Side-chain substitutions in a minibinder against ribosomal protein uL18

A phenylalanine sits on the β-sheet face of this target, an aromatic ring at a site bordered by arginines and other polar residues. The target is large ribosomal subunit protein uL18 from candidate-phylum bacteria, and the binder is a 94-residue miniprotein that met it through strands and loops.

Target sequence: MSISDKQRLRTARARRTRARMHGTAACPRLSVFRSAKHFSAQLIDDDAGRTLAAVSDKGIQAESPTAAAQQLGVLMASQAKNIKVDCVVFDRGAYAYHGRVKAFADGARSGGLIF

Starting binder: MVRLERSSPRHARIRARLRGRNLQFLVSFEYYGPRRRGRRRFEFFFTVLSEDGNILAILTIRAIIFDENDDGIPSDEQILRVFRRNLRRLRRFQ

The predicted pose of the binder on its target:
């Protein structure tokens, strides 16, 4: 890879970062955080500058971390329904769409969230 | 001790020990409006967690930050400065 190619890749990466996911009250941004032990999510209205709901996997009892993430997705969907939200923009950041991230998304969809 | 780790350009986790408790601060952030004289307005969406995952607080902190690379991404040190300047609000649950 040439020096010019490396510079082009860095520039393209920066431009993609500026093209950000954006949440509104009607269709908030569902942002996830994953660590070795825990999975958490925020439901954000970027226009109002408000976090509308947040969930964590503390206290969820499941056979596996993936099962806990799925249940957390169902919980997030339930919290969204309580505030009359059925649509989200899914913001997985740099996480790959598999494992706990996929399970969370599957649970959220099963609970009625559209994304 | 305060440690910041990025999970993406717009997501960070801050781990800190405050008033004898180990806490996590999950933060996502977004800028708004135009870049003016090198600066942008940011909203930082904090969720404060205990070490074992209890949600202790949720709040939004707003800051004007110099956008050094014109990419809308604050540096780690800029994020930590926002965190430190707002510790009173971030600790209000204690």
């Amino acid at each position: 890879m040439s020096i010019s190619d490396k510079q082009r890749l860095r520039t393209a990466r920066a431009r993609r970062t500026r093209a950000r996911m954006h949440g509104t009250a009607a269709c908030p941004r569902l942002s996830v955080f994953r660590s070795a032990k825990h999975f958490s999510a925020q439901l954000i209205d970027d226009d109002a500058g408000r976090t509308l709901a947040a969930v964590s996997d503390k206290g969820i009892q499941a056979e596996s971390p993936t099962a806990a993430a799925q249940q957390l997705g169902v919980l997030m969907a339930s919290q969204a329904k309580n505030i009359k939200v059925d649509c989200v923009v899914f913001d997985r950041g740099a996480y790959a769409y598999h494992g706990r991230v996929k399970a969370f998304a599957d649970g959220a969809r099963s609970g009625g969230l559209i994304f | 001790m305060v440690r910041l780790e990025r999970s993406s350009p717009r997501h960070a986790r801050i781990r800190a020990r405050l008033r004898g408790r180990n806490l996590q601060f999950l933060v996502s952030f977004e800028y708004y409006g135009p870049r003016r004289r090198g600066r942008r307005r940011f909203e930082f969406f904090f969720t404060v967690l205990s070490e074992d995952g209890n949600i202790l607080a949720i709040l939004t902190i707003r800051a004007i930050i110099f956008d050094e690379n014109d990419d809308g991404i604050p540096s780690d040190e800029q994020i930590l400065r926002v965190f430190r300047r707002n510790l009173r609000r971030l600790r209000r649950f204690q």

All structures and binding outcomes here were predicted by computer rather than measured. Each variant carried one substitution in the parent, meaning the best binder up to that point.

1. I55->L ranked far lower than the starting design. In a binder loop, I55 had rested against target A54, V55 and S56, whereas the leucine variant could not be placed reliably. The two residues are equal in size, so the position of the branch probably mattered.

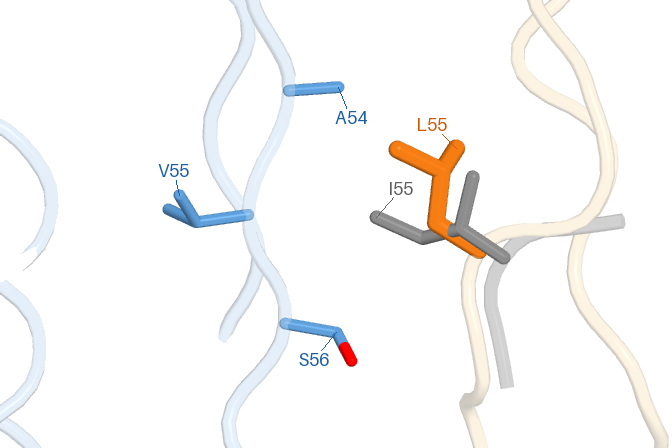
I55->L overlaid on the parent's pose, with the old side chain gray, the new one orange, and target A54, V55 and S56 blue. These views use one predicted model apiece and draw its polar contacts as dashes; the discussion ignores those that don't recur across predictions.

2. I58->L was predicted to stabilize the complex and was carried forward. On binder strand 5, both side chains lay against target T51 and A54, while binder R62 lost its hydrogen bond to the target G49 backbone. Leucine may fit more comfortably, but the contacts did not explain the gain.

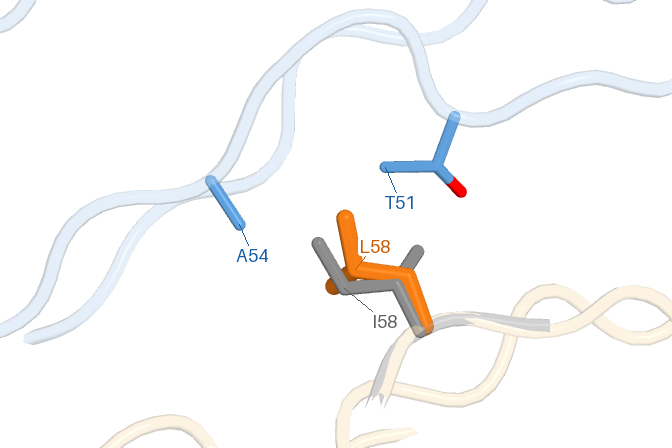
I58->L beside target T51 and A54.

3. Y31->P made predicted binding much weaker. The tyrosine on binder strand 3 had packed against target R20 and hydrogen-bonded to it; proline touched target R18 instead. Proline lacks a backbone NH and suits strands poorly, which may have outweighed a new salt bridge from binder E30 to target R29.

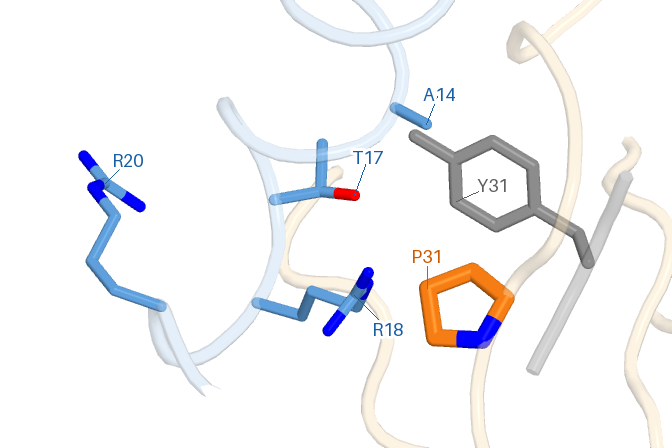
Y31->P with target A14, T17, R18 and R20.

4. With F45->V, predicted affinity was far lower. From binder strand 4, F45 had covered target I44, G49 and R50 and made a backbone hydrogen bond with target Q42. The variant had no dependable pose, suggesting that valine was too small to replace the ring.

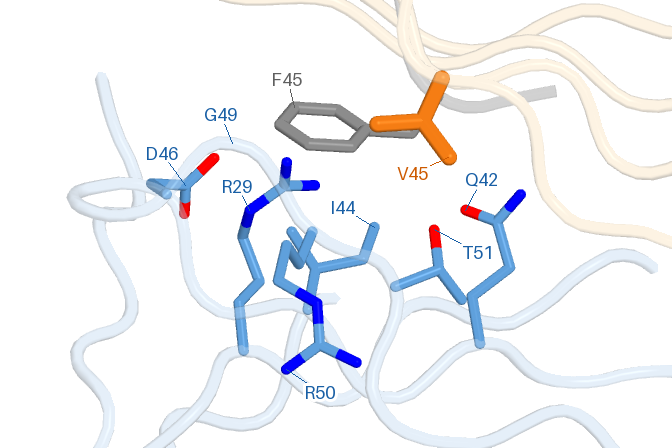
F45->V overlaid on the parent's pose near target Q42, I44, G49 and R50.

5. G53->T ranked lower. This binder loop position kept its backbone hydrogen bond with target S56, and threonine added contact with target H38 and a hydrogen bond to the target K58 backbone. However, binder S28 lost its bond to target Q42. The loop may have depended on glycine's conformational freedom more than it profited from extra contacts.

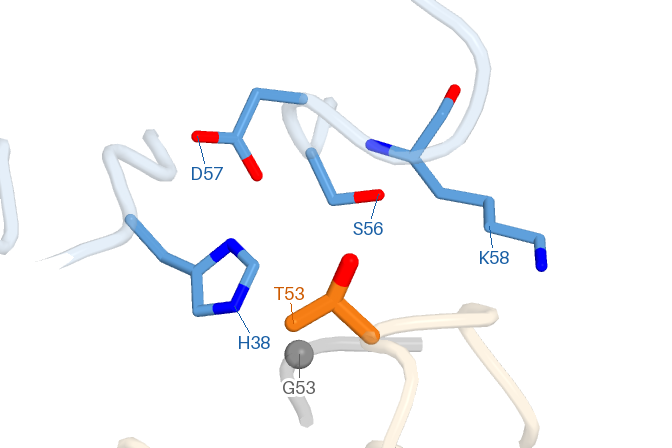
G53->T among target H38, S56, D57 and K58.

6. D52->W was predicted to destabilize the complex severely. The aspartate, in the same binder loop, had formed a salt bridge with target K58. Tryptophan left the binding arrangement uncertain, perhaps through lost charge, added bulk or both.

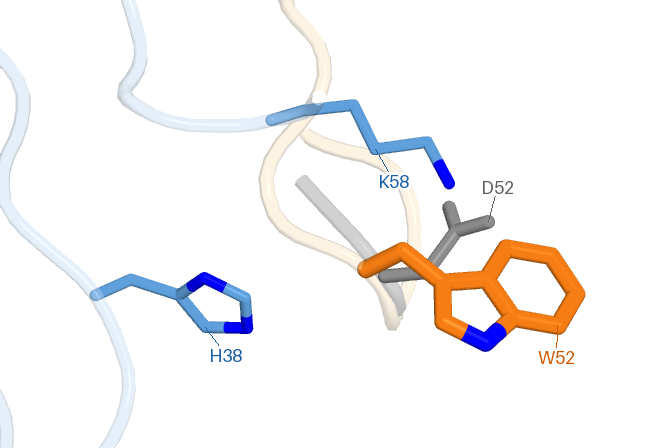
D52->W overlaid on the parent's pose beside target H38 and K58.

7. Predicted binding was far weaker with I55->T. Isoleucine had packed along target A54, V55 and S56, and no credible pose emerged without it. Threonine keeps the β-branch but is smaller and polar. Together with the leucine result, this suggested a need for both isoleucine's shape and its hydrophobicity.

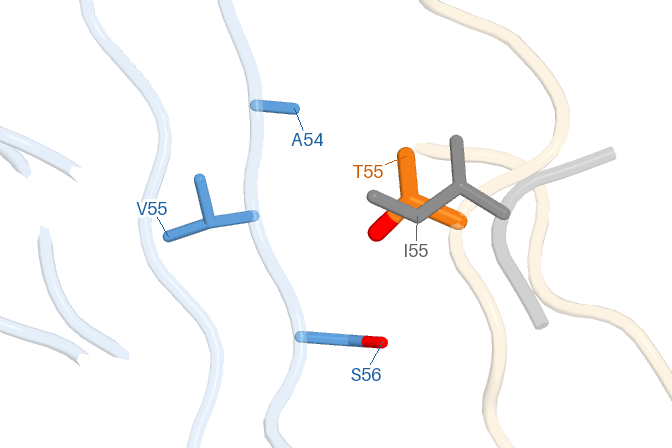
I55->T overlaid on the parent's pose along target A54, V55 and S56.

8. S7->L gave higher predicted affinity, and this variant became the parent. On binder strand 1, serine had touched target Y95. Leucine packed against target F33, the site's phenylalanine, and target S35, and made a backbone hydrogen bond with Y95. The pose shifted, bringing binder S28 against F33 and letting binder R13 bond to S35. Covering more of the aromatic ring plausibly helped.

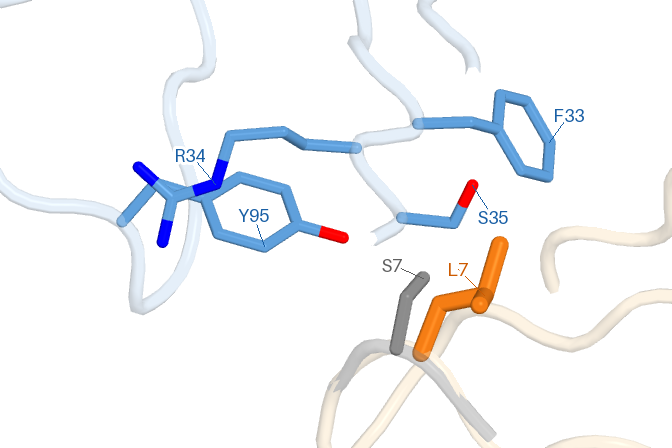
S7->L near target F33, R34, S35 and Y95, with the earlier binder overlaid on the new pose.

9. Y31->P, now in the new parent, ranked far lower. Tyrosine had been lying against target R18 and A19, but proline held no consistent contact. The binder moved, and its E30 lost a salt bridge with target R20. Similar outcomes in two settings pointed to proline disturbing the strand.

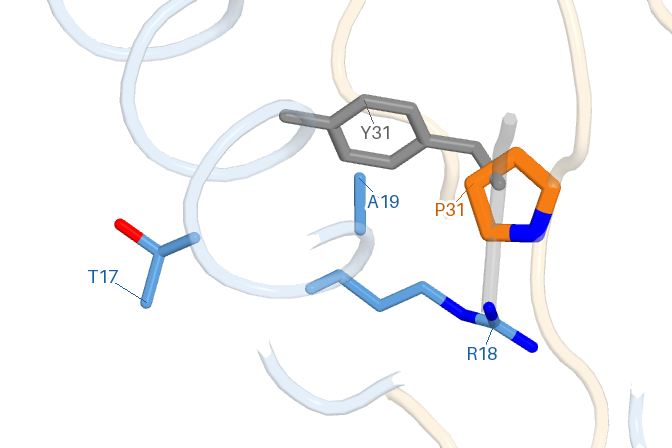
Y31->P with target T17, R18 and A19.

10. Q24->A lowered predicted affinity sharply. On binder strand 3, Q24 had only grazed target K58, yet the alanine variant had no reliable placement. So slight a contact did not explain the loss; glutamine may have supported the binder's own structure.

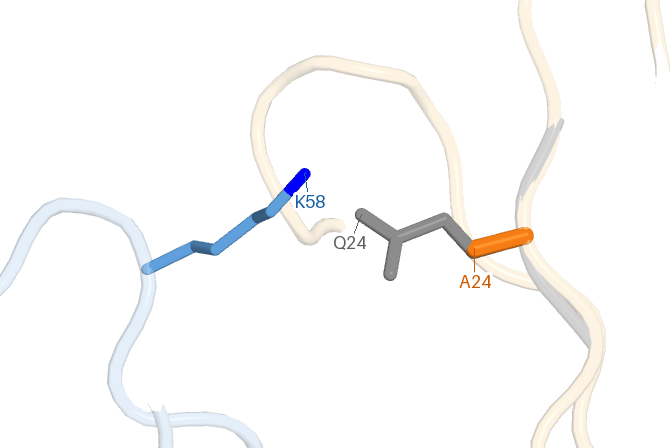
Q24->A overlaid on the parent's pose beside target K58.

11. R13->L was predicted to destabilize the complex greatly. The arginine on binder strand 2 had hydrogen-bonded to target S35. A leucine side chain cannot make that bond, which may be partly why no trustworthy pose was found.

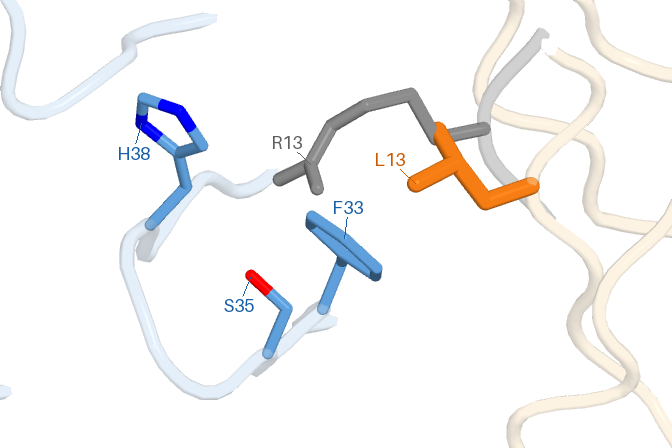
R13->L near target F33, S35 and H38.

12. L58->K led to much weaker predicted binding. Leucine had nestled against target T51 and A53. The variant adopted a different pose, in which lysine merely brushed target R109, G112 and L113. The original, largely nonpolar patch probably could not accommodate a charge.

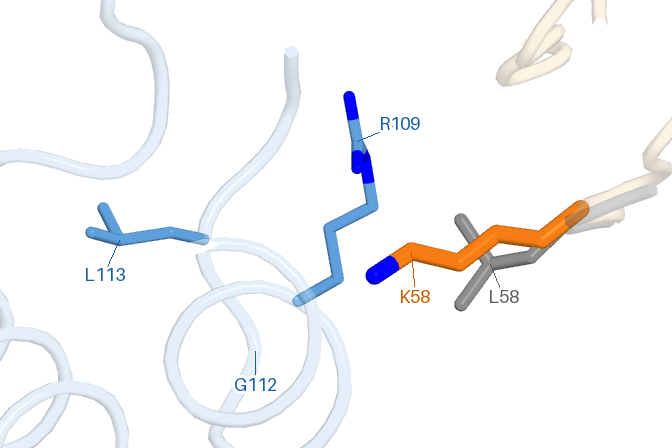
L58->K near target R109, G112 and L113, with the earlier binder overlaid on the new pose.

13. L49->S ranked far below the parent. From binder strand 4, leucine had leaned on target S56, and with serine the complex could not be modelled confidently. The small polar side chain may have left a gap at the interface or within the binder.

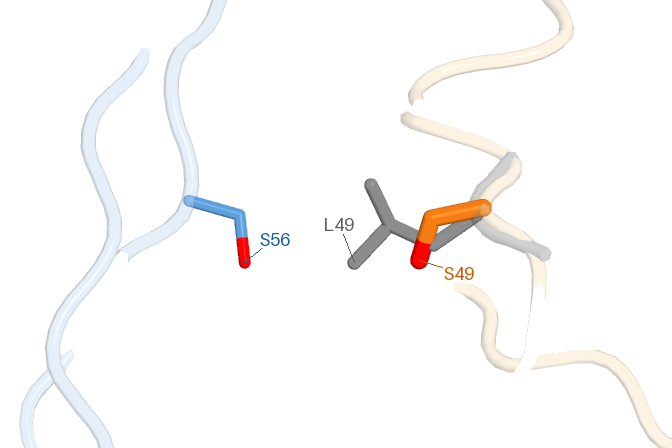
L49->S overlaid on the parent's pose beside target S56.

14. Predicted affinity fell steeply with F29->Y. On binder strand 3, F29 had made a backbone hydrogen bond with target R20. Tyrosine kept no stable target contact, and the salt bridge from binder E30 to R20 also disappeared. The added hydroxyl may have displaced this stretch of strand.

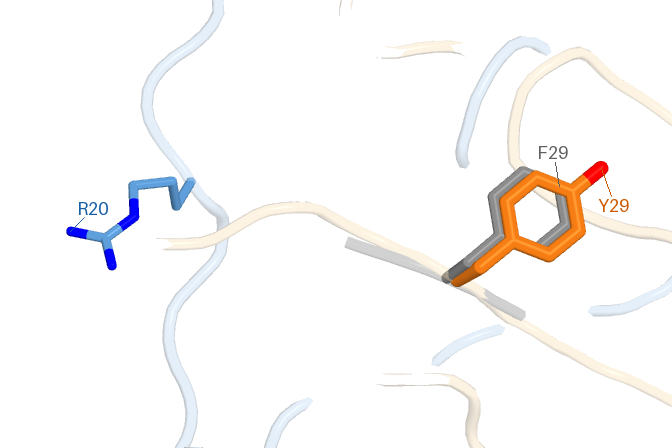
F29->Y beside target R20.

15. Y32->R strengthened predicted binding and was kept. Tyrosine, on binder strand 3, had rested on target R18, whereas arginine packed against target D46 and formed a salt bridge with it. Binder Y31 also gained a backbone hydrogen bond with target R20. These gains apparently outweighed placing a positive charge near target R20 and R29.

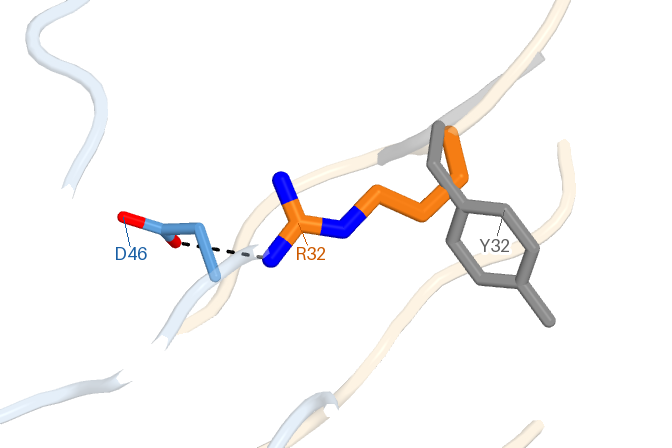
Y32->R beside target D46, with the earlier binder overlaid on the new pose.

16. L7->I ranked lower. Isoleucine still touched target F33 but lost leucine's contact with target S35 and its backbone hydrogen bond with target Y95. Branching next to the backbone seemed a poorer fit here.

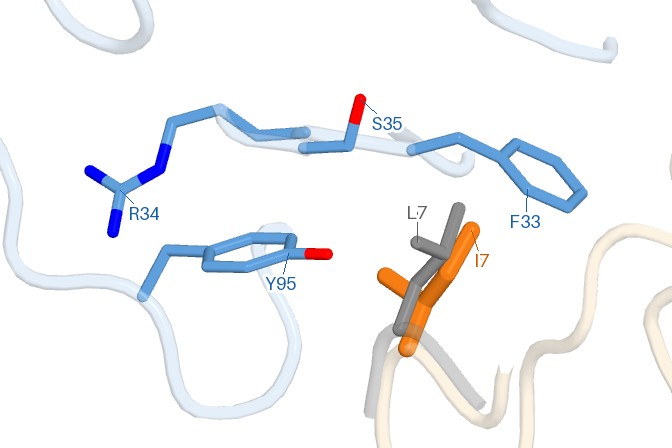
L7->I with target F33, R34, S35 and Y95.

17. L7->Q weakened predicted binding. Glutamine kept the backbone bond with target Y95 and the contact with target S35, even adding a hydrogen bond there, but it no longer packed against target F33. Of the four residues tried here, only leucine engaged all three, a likely reason for its advantage.

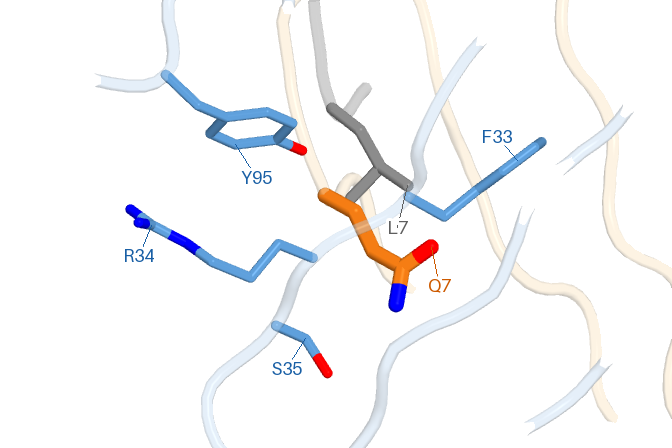
L7->Q with target F33, R34, S35 and Y95.

18. V27->W was predicted to destabilize the complex markedly. Valine, on binder strand 3, had made only glancing contact with target F33, and the variant yielded no convincing pose. That contact explained little, though tryptophan may have crowded the fold or the interface.

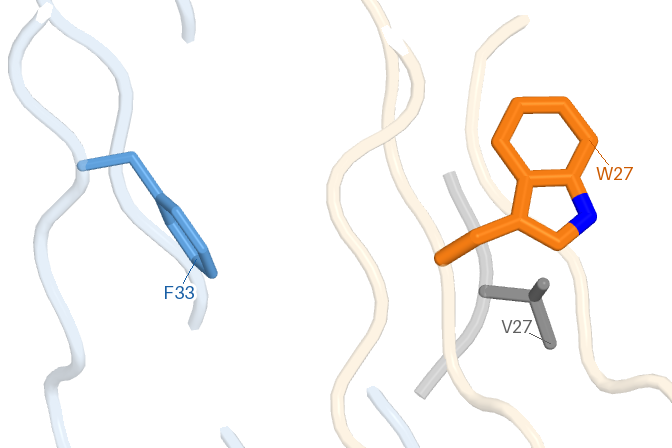
V27->W overlaid on the parent's pose beside target F33.

The best design was variant 15, carrying S7->L + Y32->R + I58->L. It ranked far higher than the start, and its interface was predicted with confidence.

Final binder: MVRLERLSPRHARIRARLRGRNLQFLVSFEYRGPRRRGRRRFEFFFTVLSEDGNILALLTIRAIIFDENDDGIPSDEQILRVFRRNLRRLRRFQ

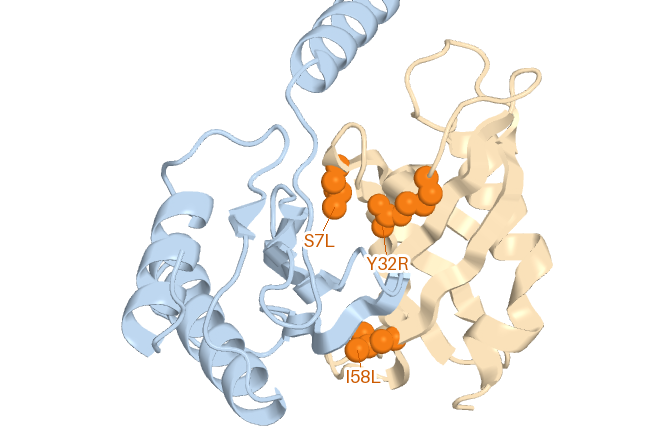
The whole final complex, with the target pale blue, the binder pale orange and side chains that differ from the start as orange spheres.

Against this target, the predictions favored closely fitted hydrophobic side chains. These were leucine at binder position 7 against target F33 and S35, phenylalanine at 45 over target I44, G49 and R50, and binder L49, I55 and L58 along the target stretch from T51 to S56. Shape mattered, since leucine outranked isoleucine at 7 and 58 while the reverse held at 55.

Around that packing, the predictions favored arginine at binder position 32 for target D46 and at 13 for target S35. In the final model, binder E30 also paired with target R20 and R29, and binder S28 and T47 hydrogen-bonded to target Q42, although these three positions were never varied. The rankings supported keeping binder Q24, F29 and G53, and avoiding proline at 31, tryptophan at 27 or 52, and smaller, polar or charged replacements at the hydrophobic anchors.